# Shaping a minibinder against a phage protein

The target is a phage protein from Gammaproteobacteria, and the sequence used here may be just one domain of it.

Target sequence: MKFIELRQKVLEKIKEELPDLKEVSLHPGRFNLDELKRIGTKAPAVYVSLMGTPTVKRIETGENEVYIRLAAFIVTRDERKLPKDEAALAIVESLLVVIPCQRWGLKNTSDAVNVKADNLFNGSIERKGVAMWAITWEQTLRIGEDVWGGGVLPSEVYVSEDPDNENEEDYERMA

The binder is a helical miniprotein of 71 residues.

Starting design: GGPPLRDYSRAEFREIAEEMAEENRPFFPFTFGDDLSTEELVEKMVEAMVEFSKEYPDSSPDDLFFYLIFA

Co-folded model of the target and the binder:
Amino acid sequence: MKFIELRQKVLEKIKEELPDLKEVSLHPGRFNLDELKRIGTKAPAVYVSLMGTPTVKRIETGENEVYIRLAAFIVTRDERKLPKDEAALAIVESLLVVIPCQRWGLKNTSDAVNVKADNLFNGSIERKGVAMWAITWEQTLRIGEDVWGGGVLPSEVYVSEDPDNENEEDYERMA
Amino acid sequence: GGPPLRDYSRAEFREIAEEMAEENRPFFPFTFGDDLSTEELVEKMVEAMVEFSKEYPDSSPDDLFFYLIFA
């Protein structure tokens, strides 16, 4: 349920921050042909994917910390007063403000980090008459039960493993 | 762009996959995994193309690109 909640919170925040988007939806994994044919008809749109190969690390609370990768795919089309490339860049700029350090209002995730924006360009995209960008980022999600029961009872100060510097090999495999 | 997918051989799909992987490789890890060699990625893309072409033989190579991005 935690992955579903994360995806939903990401959608809600994007809809809230960019209310002029005509569609903000989950990438459901596999579009059928009709859905693929309709990419661009609901522009301006953002499609969110929660993807990658999760890496799991047990932390001092007894929870599992899962490293995940997310993408927001931006699709725009020419409008009377706004070329598709300018529309896409405006959305990209807005998301580059929203996404970094974001926790989506959840207590069980780290900041969104390693935020990158890339333009997708090829003949298929051009023939479709759209502009596409992807914004990708990473964050952790803690799952499982906290052995401390939601309270802090410090008989000693415990510094858990430093997630930023630990297991760079694991981090690379997740990416 | 191009004839219906039923007209493509596996060798032709492989050529398309190699071009896509060269041009757009950073985006396929969301579909196929990010620890693959180029040859492994292309092989998985070809398998997906063959599967899609069987289900949608009248579709186009442009539909195939969007399928591979969003699959």
């Amino acid at each position: 349920m935690k992955f579903i909640e994360l995806r939903q919170k990401v959608l809600e925040k994007i809809k809230e921050e960019l209310p002029d988007l005509k569609e903000v939806s989950l990438h459901p994994g596999r579009f059928n042909l009709d859905e693929l044919k309709r990419i661009g008809t609901k522009a301006p749109a953002v499609y969110v994917s929660l993807m990658g190969t999760p890496t799991v690390k047990r932390i001092e609370t007894g929870e599992n910390e899962v490293y995940i990768r997310l993408a927001a795919f931006i699709v725009t089309r020419d409008e009377r007063k706004l070329p598709k490339d300018e529309a896409a860049l405006a959305i990209v700029e807005s998301l580059l403000v929203v996404i970094p350090c974001q926790r989506w209002g959840l207590k069980n995730t780290s900041d969104a980090v390693n935020v990158k924006a890339d333009n997708l360009f090829n003949g298929s995209i051009e023939r479709k008459g759209v502009a596409m960008w992807a914004i990708t980022w990473e964050q952790t999600l803690r799952i499982g039960e906290d052995v401390w029961g939601g309270g802090v009872l410090p008989s000693e100060v415990y510094v858990s493993e430093d997630p930023d510097n630990e297991n760079e090999e694991d981090y690379e495999r997740m990416a | 762009g191009g004839p219906p997918l039923r007209d493509y051989s596996r060798a032709e799909f492989r050529e398309i996959a190699e071009e896509m992987a060269e041009e757009n490789r950073p985006f396929f890890p969301f579909t196929f995994g990010d620890d693959l060699s180029t040859e492994e990625l292309v092989e998985k893309m070809v398998e997906a193309m063959v599967e899609f072409s069987k289900e949608y033989p009248d579709s186009s190579p442009d539909d195939l690109f969007f399928y591979l991005i969003f699959a």

The site on the target spans strand residues such as R69, F73, K116 and M132, loop residues such as M51 and L120, and two helical stretches, one bearing L33, L36 and K37, the other S124, I125, R127 and K128.

Nothing here comes from a binding experiment: all structures and effects are predicted. Each mutant is made from, and compared with, the working design, meaning the best one so far. Changes always refer to the binder.

## 1. D62E

What happens when D62E lengthens an acidic side chain in helix 4? Predicted binding is reduced, and the starting design stays. The binder's D62 hydrogen-bonds to target S124 and forms a salt bridge with target R127. Glutamate keeps the charge, yet the mutant cannot be placed reliably on the target, which suggests that length matters here.

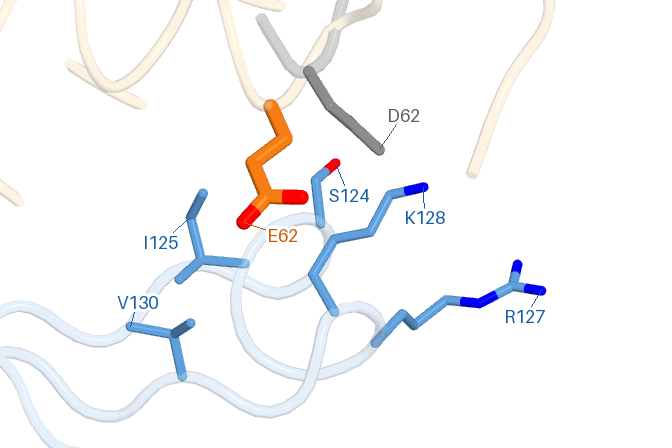
D62E near target S124, R127 and K128, with the old side chain gray, the new one orange and target residues blue. Throughout, dashed lines are the polar contacts of just the one model drawn; a bond that most other predictions lack is treated as absent in the text.

## 2. P26G/E43D/D63E

How does the binder respond to P26G/E43D/D63E, in a loop, helix 3 and helix 4? It comes out ahead in the prediction, and all three changes enter the working design.

The binder shifts on the target. Where proline had no lasting contact, G26 makes a backbone hydrogen bond to target K116, and binder F30 gains one to target R69. Position 63 keeps touching target L33 but gives up its salt bridge to K37, while position 43 stays off the interface. Glycine's flexibility may let the backbone approach the target's strands, though no change is tested alone.

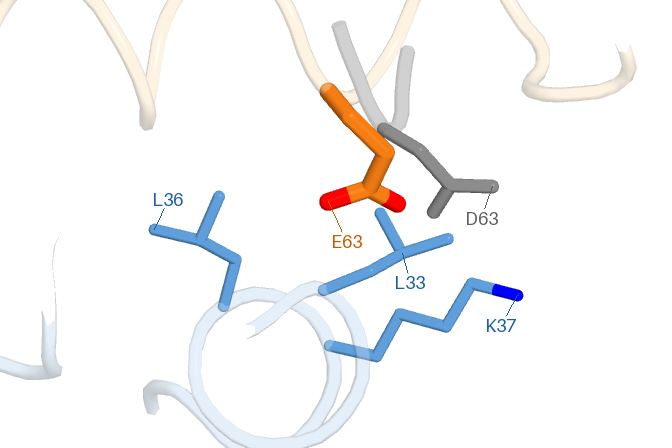
D63E beside target L33, L36 and K37.

## 3. E23D/G26I

What follows from E23D/G26I, in helix 1 and the next loop? Predicted binding is sharply reduced. Position 23 loses its faint contact with target F121 and N122. I26 only grazes target M51, and the binder moves, losing the backbone hydrogen bonds to target K116 and R69. A branched side chain may obstruct the close approach that glycine permits.

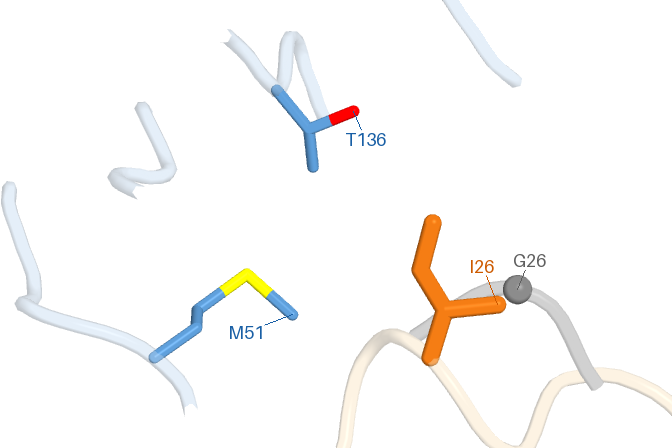
G26I near target M51 and T136, with the old binder laid onto the new pose.

## 4. F32M/Y56W

How does F32M/Y56W fare? The pair is expected to hurt. Position 32, in helix 2, makes no lasting target contact with either side chain. In the loop before helix 4, tryptophan still rests on target L33 but loses tyrosine's hydrogen bond to the backbone of target F31, plausibly for want of a hydroxyl. The backbone bonds to target K116 and R69 also disappear.

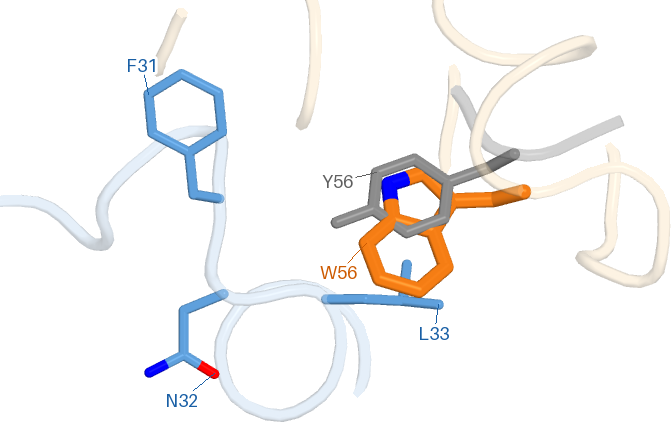
Y56W beside target F31, N32 and L33.

## 5. F32Q/D34E/F65N

What about F32Q/D34E/F65N? This mutant falls far behind in the prediction, with no dependable binding geometry. In the working design, the binder's loop residue D34 pairs with target R69, and F65 in helix 4 lies against target N122 and I125. Replacing two phenylalanines with polar amides could weaken both the interface and the binder's own core, but the effects cannot be separated.

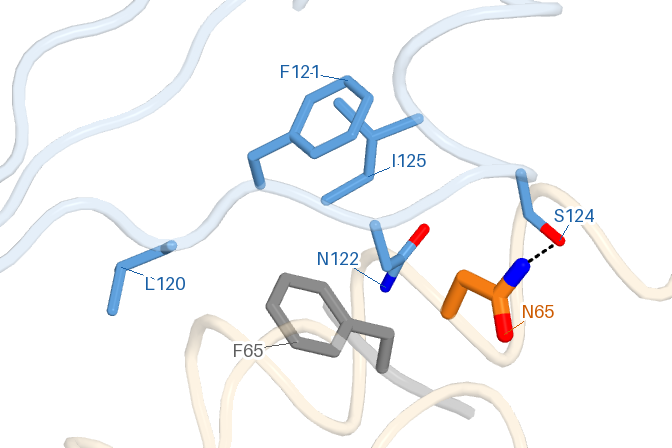
F65N near target L120, N122 and I125.

## 6. D62Q/F66W

What does D62Q/F66W do in helix 4? The mutant is predicted to bind much more weakly, and its placement is uncertain. Glutamine removes the charge that pairs with target R127. Tryptophan adds bulk where the binder's F66 already fits among target I39, S124, I125 and K128. Either could be responsible.

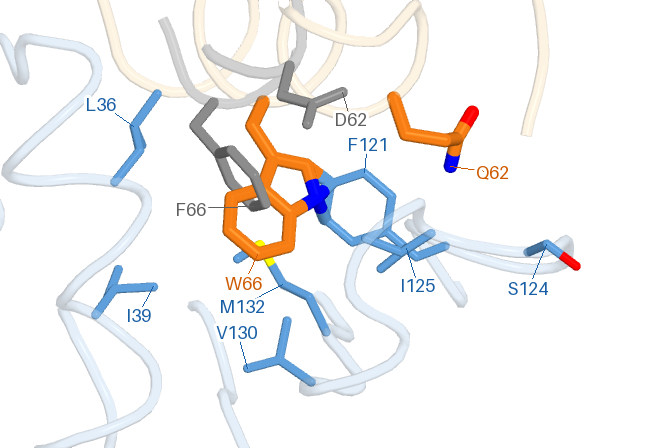
F66W and D62Q with target L36, I39, S124, I125 and M132.

## 7. I69V

What happens when I69V trims one carbon from a side chain in helix 4? Predicted binding is improved, and V69 joins the working design. Isoleucine touches target F73 and M132, whereas valine touches F73 and L120, and the binder's F66 now reaches M132. The smaller side chain probably lets the helix settle more snugly into this hydrophobic patch.

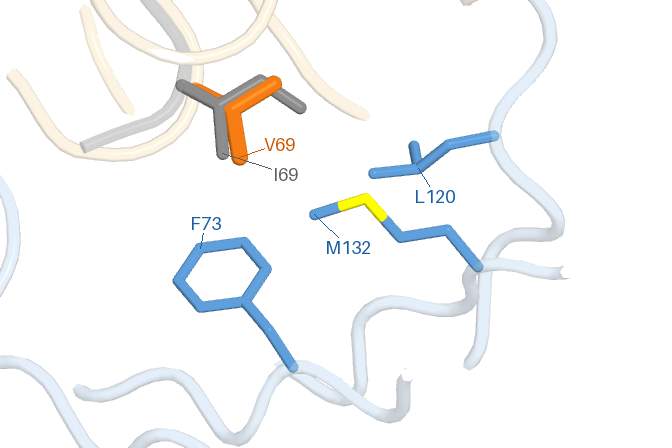
I69V among target F73, L120 and M132.

## 8. S60P

How does S60P fare, in the loop leading into helix 4? It is far inferior by the score. Neither residue makes a lasting target contact, yet distant contacts vanish, including binder F30's backbone bond to target R69. A rigid proline, directly before the binder's P61, may distort the loop and alter how the helices meet the target.

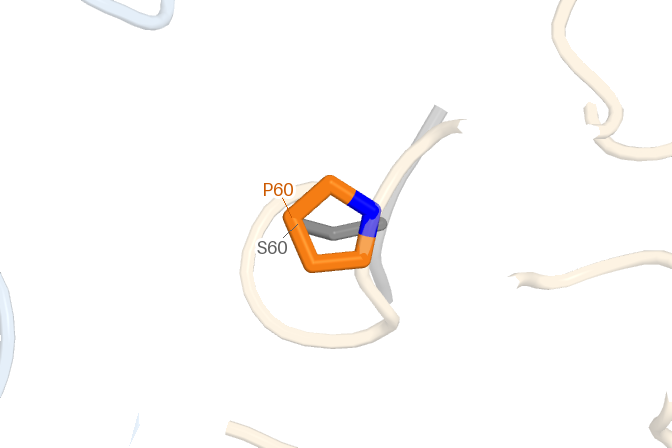
S60P, with no target residue close enough to be drawn.

## 9. E15A/D62I

What is the effect of E15A/D62I? Predicted binding drops steeply. Position 15, in helix 1, is off the interface before and after. I62 leans on target I125 and K128, but the hydrogen bonds to S124 and the salt bridge to R127 are lost. Hydrophobic contact seems a poor substitute for these polar interactions, although E15A may contribute.

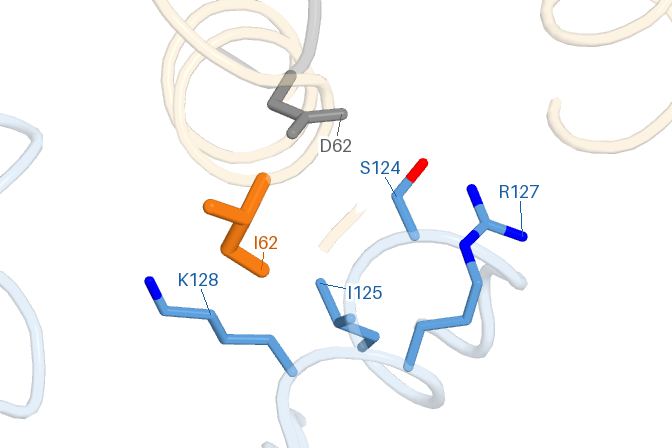
D62I near target S124, I125, R127 and K128.

## 10. E63P

What does E63P do near the start of helix 4? It is expected to hurt badly, and no trustworthy arrangement of the complex emerges. In the working design, E63 lies against target L33, L36 and K37. Proline lacks both its reach and its backbone NH, and may disturb the helix that presents so much of the interface.

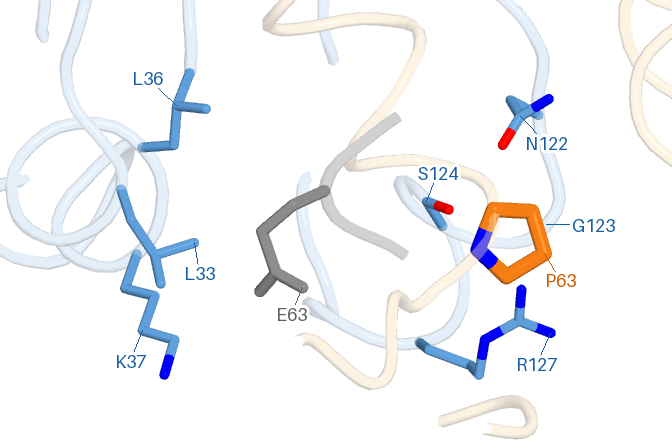
E63P near target L33, L36 and K37, with the mutant laid onto the earlier design's pose.

## 11. N24S/D62E

What happens with N24S/D62E? The mutant comes out far behind in the prediction. The binder's loop residue 24 moves its hydrogen bond from the backbone of target F121 to that of N119. E62 merely brushes target I125 and K128, engaging neither S124 nor R127. Together with mutant 1, this suggests that aspartate's shorter reach suits the spot.

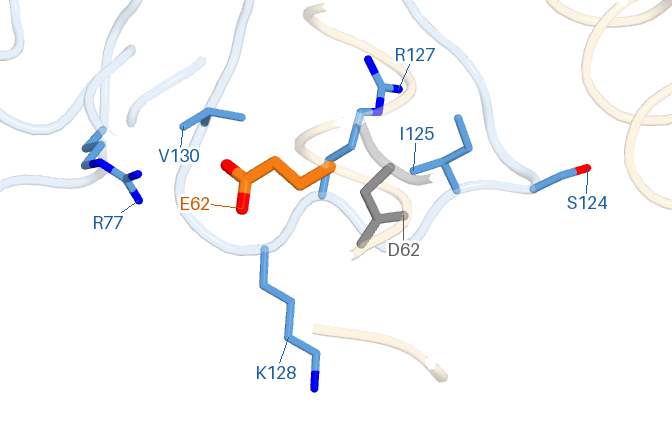
D62E near target S124, I125, R127 and K128.

## 12. E23N/N24S/T38D

How does E23N/N24S/T38D compare? Predicted binding is reduced. Position 23 remains marginal, and position 38, in helix 3, stays off the interface. S24 loses asparagine's hydrogen bond to the backbone of target F121 and only skims that loop. Serine misses this bond in mutant 11 too, so it may simply be too short.

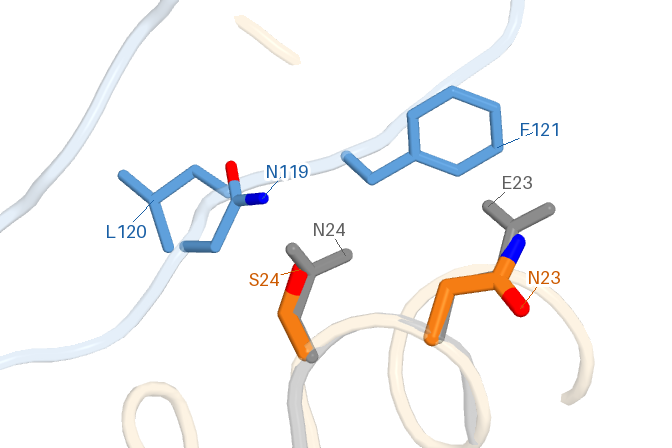
N24S and E23N near target N119, L120 and F121, with the old binder laid onto the new pose.

## 13. M49I

What comes of M49I, within helix 3? The mutant is predicted to bind far more weakly. Position 49 has no lasting target contact in either form, but the backbone bonds to target K116 and R69 are lost. Swapping flexible methionine for branched isoleucine may upset the binder's internal packing.

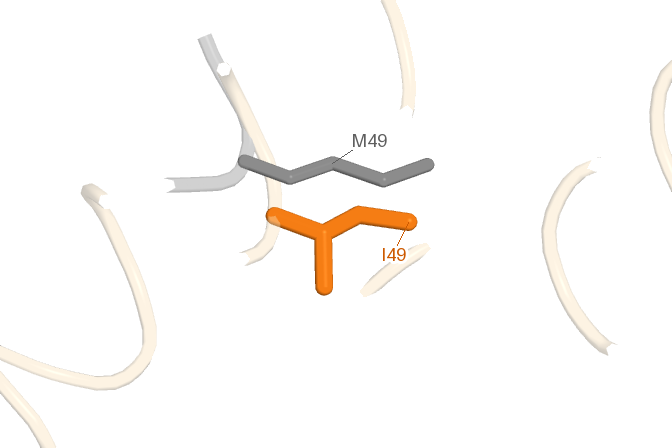
M49I, with no target residue close enough to be drawn.

## 14. T31K/T38D

How does T31K/T38D fare, in helices 2 and 3? It is superior by the score, and both changes pass into the working design. K31 rests on target M51 as threonine does, and D38 remains off the interface. The binder's A71 gains contact with target F31, while its D62 loses the side-chain hydrogen bond to target S124. These contacts do not clearly explain the gain.

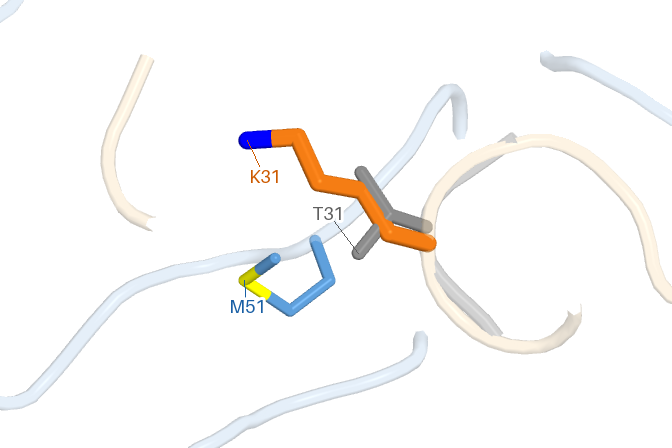
T31K beside target M51.

## 15. P29E/D35R

What does P29E/D35R do, in helix 2 and the following loop? Predicted binding is essentially unchanged, so the working design stays. Neither position holds a target contact before or after, which may be why even a charge reversal is tolerated. The binder's D34, by now close to the like-charged target E138, loses that proximity without evident benefit.

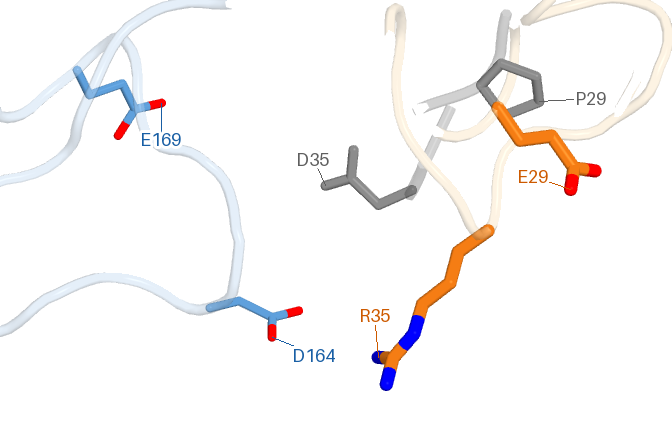
D35R and P29E with target D164 and E169.

## 16. D34E

What about the loop change D34E on its own? It comes out about level in the prediction and is not adopted. Both side chains leave a negative charge near target E138, so extra length probably alters little. This hints that the phenylalanine changes mattered more in mutant 5, though the working design differed then.

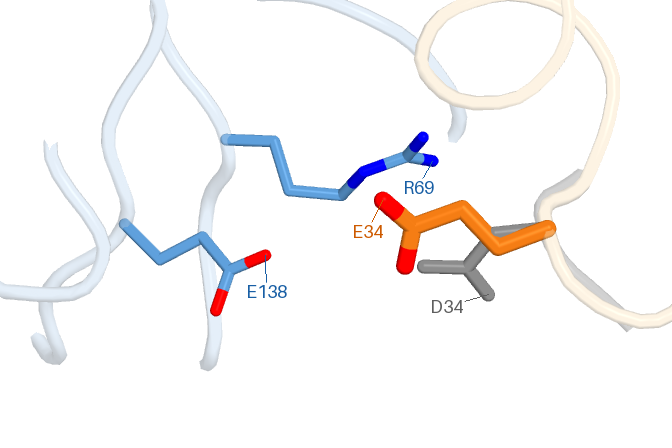
D34E near target R69 and E138.

## 17. F27Y/F66E

What follows from F27Y/F66E, in helices 2 and 4? Predicted binding stays about the same, and the pair is not kept. Y27 retains the ring's contacts with target F73, L120, A134 and T136, exchanging M51 for D118. E66 trades broad packing for a salt bridge with target K128, and the binder's E19 gains hydrogen bonds to target G123 and S124. The new polar contacts may offset the lost packing.

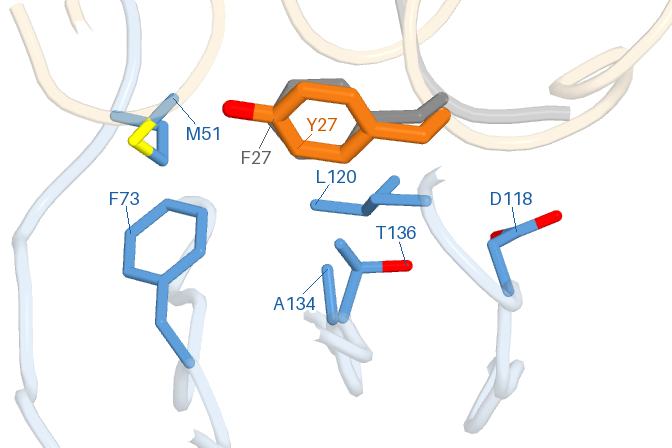
F27Y among target M51, F73, D118, L120, A134 and T136.

## 18. F30D/Y56A

What is the result of F30D/Y56A, in helix 2 and the loop before helix 4? Predicted binding is greatly reduced. D30 keeps the backbone bond to target R69 and gains a salt bridge with K116, but sits near the like-charged D118 and loses the ring's packing on M51, R69 and T136. A56 still touches target L33 but no longer hydrogen-bonds to its backbone. The new salt bridge apparently cannot make up for two lost aromatic side chains.

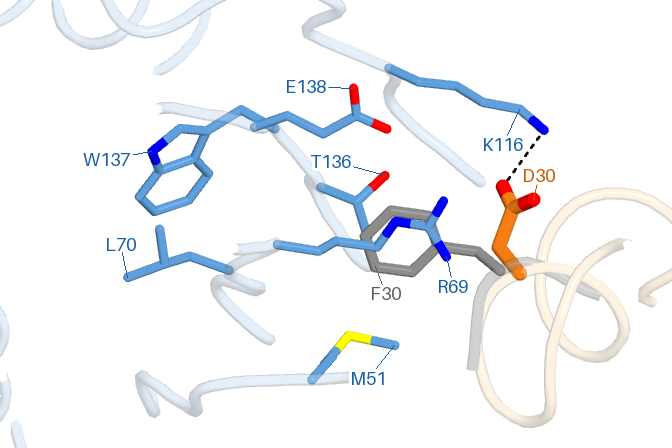
F30D near target M51, R69, K116 and T136.

## What the predictions favor

The best design is mutant 14, carrying P26G/T31K/T38D/E43D/D63E/I69V. It is far superior to the start by the score, and its interface is modelled with confidence.

Final design: GGPPLRDYSRAEFREIAEEMAEENRGFFPFKFGDDLSDEELVDKMVEAMVEFSKEYPDSSPDELFFYLVFA

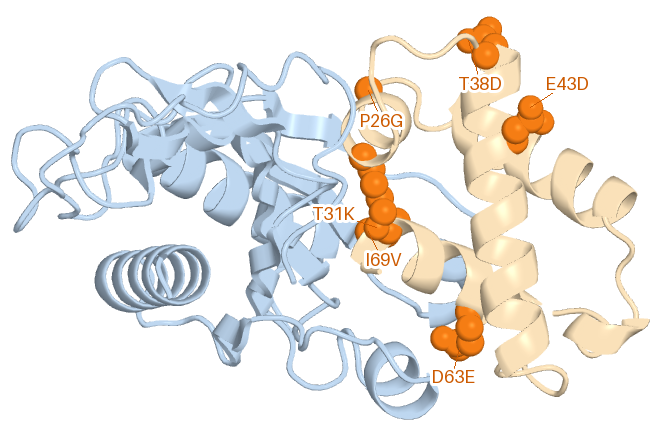
The final complex, with the target pale blue, the binder pale orange and side chains that differ from the start as orange spheres.

The predictions favor two largely aromatic surfaces on the binder. In helix 2, F27 and F30 cover the target around M51, L120 and T136. In helix 4, F65, F66, Y67 and F70 meet target L36, I39, F73, I125 and M132, with a small hydrophobic residue, valine, preferred at binder position 69. There is some latitude, since tyrosine at 27 and glutamate at 66 are tolerated together.

Around these surfaces, the favored polar contacts are specific. Binder position 62 is best as aspartate, facing target S124 and R127. Asparagine at 24 and tyrosine at 56 hydrogen-bond to the target's backbone, while glycine at 26 and the backbone at 30 reach target K116 and R69.

The predictions argue against replacing the binder's D62 or placing proline at 60 or 63, and, less certainly, against bulk at 26 or small polar residues at 30 and 65. They also counsel care away from the interface, where isoleucine at binder position 49 is costly without touching the target at all.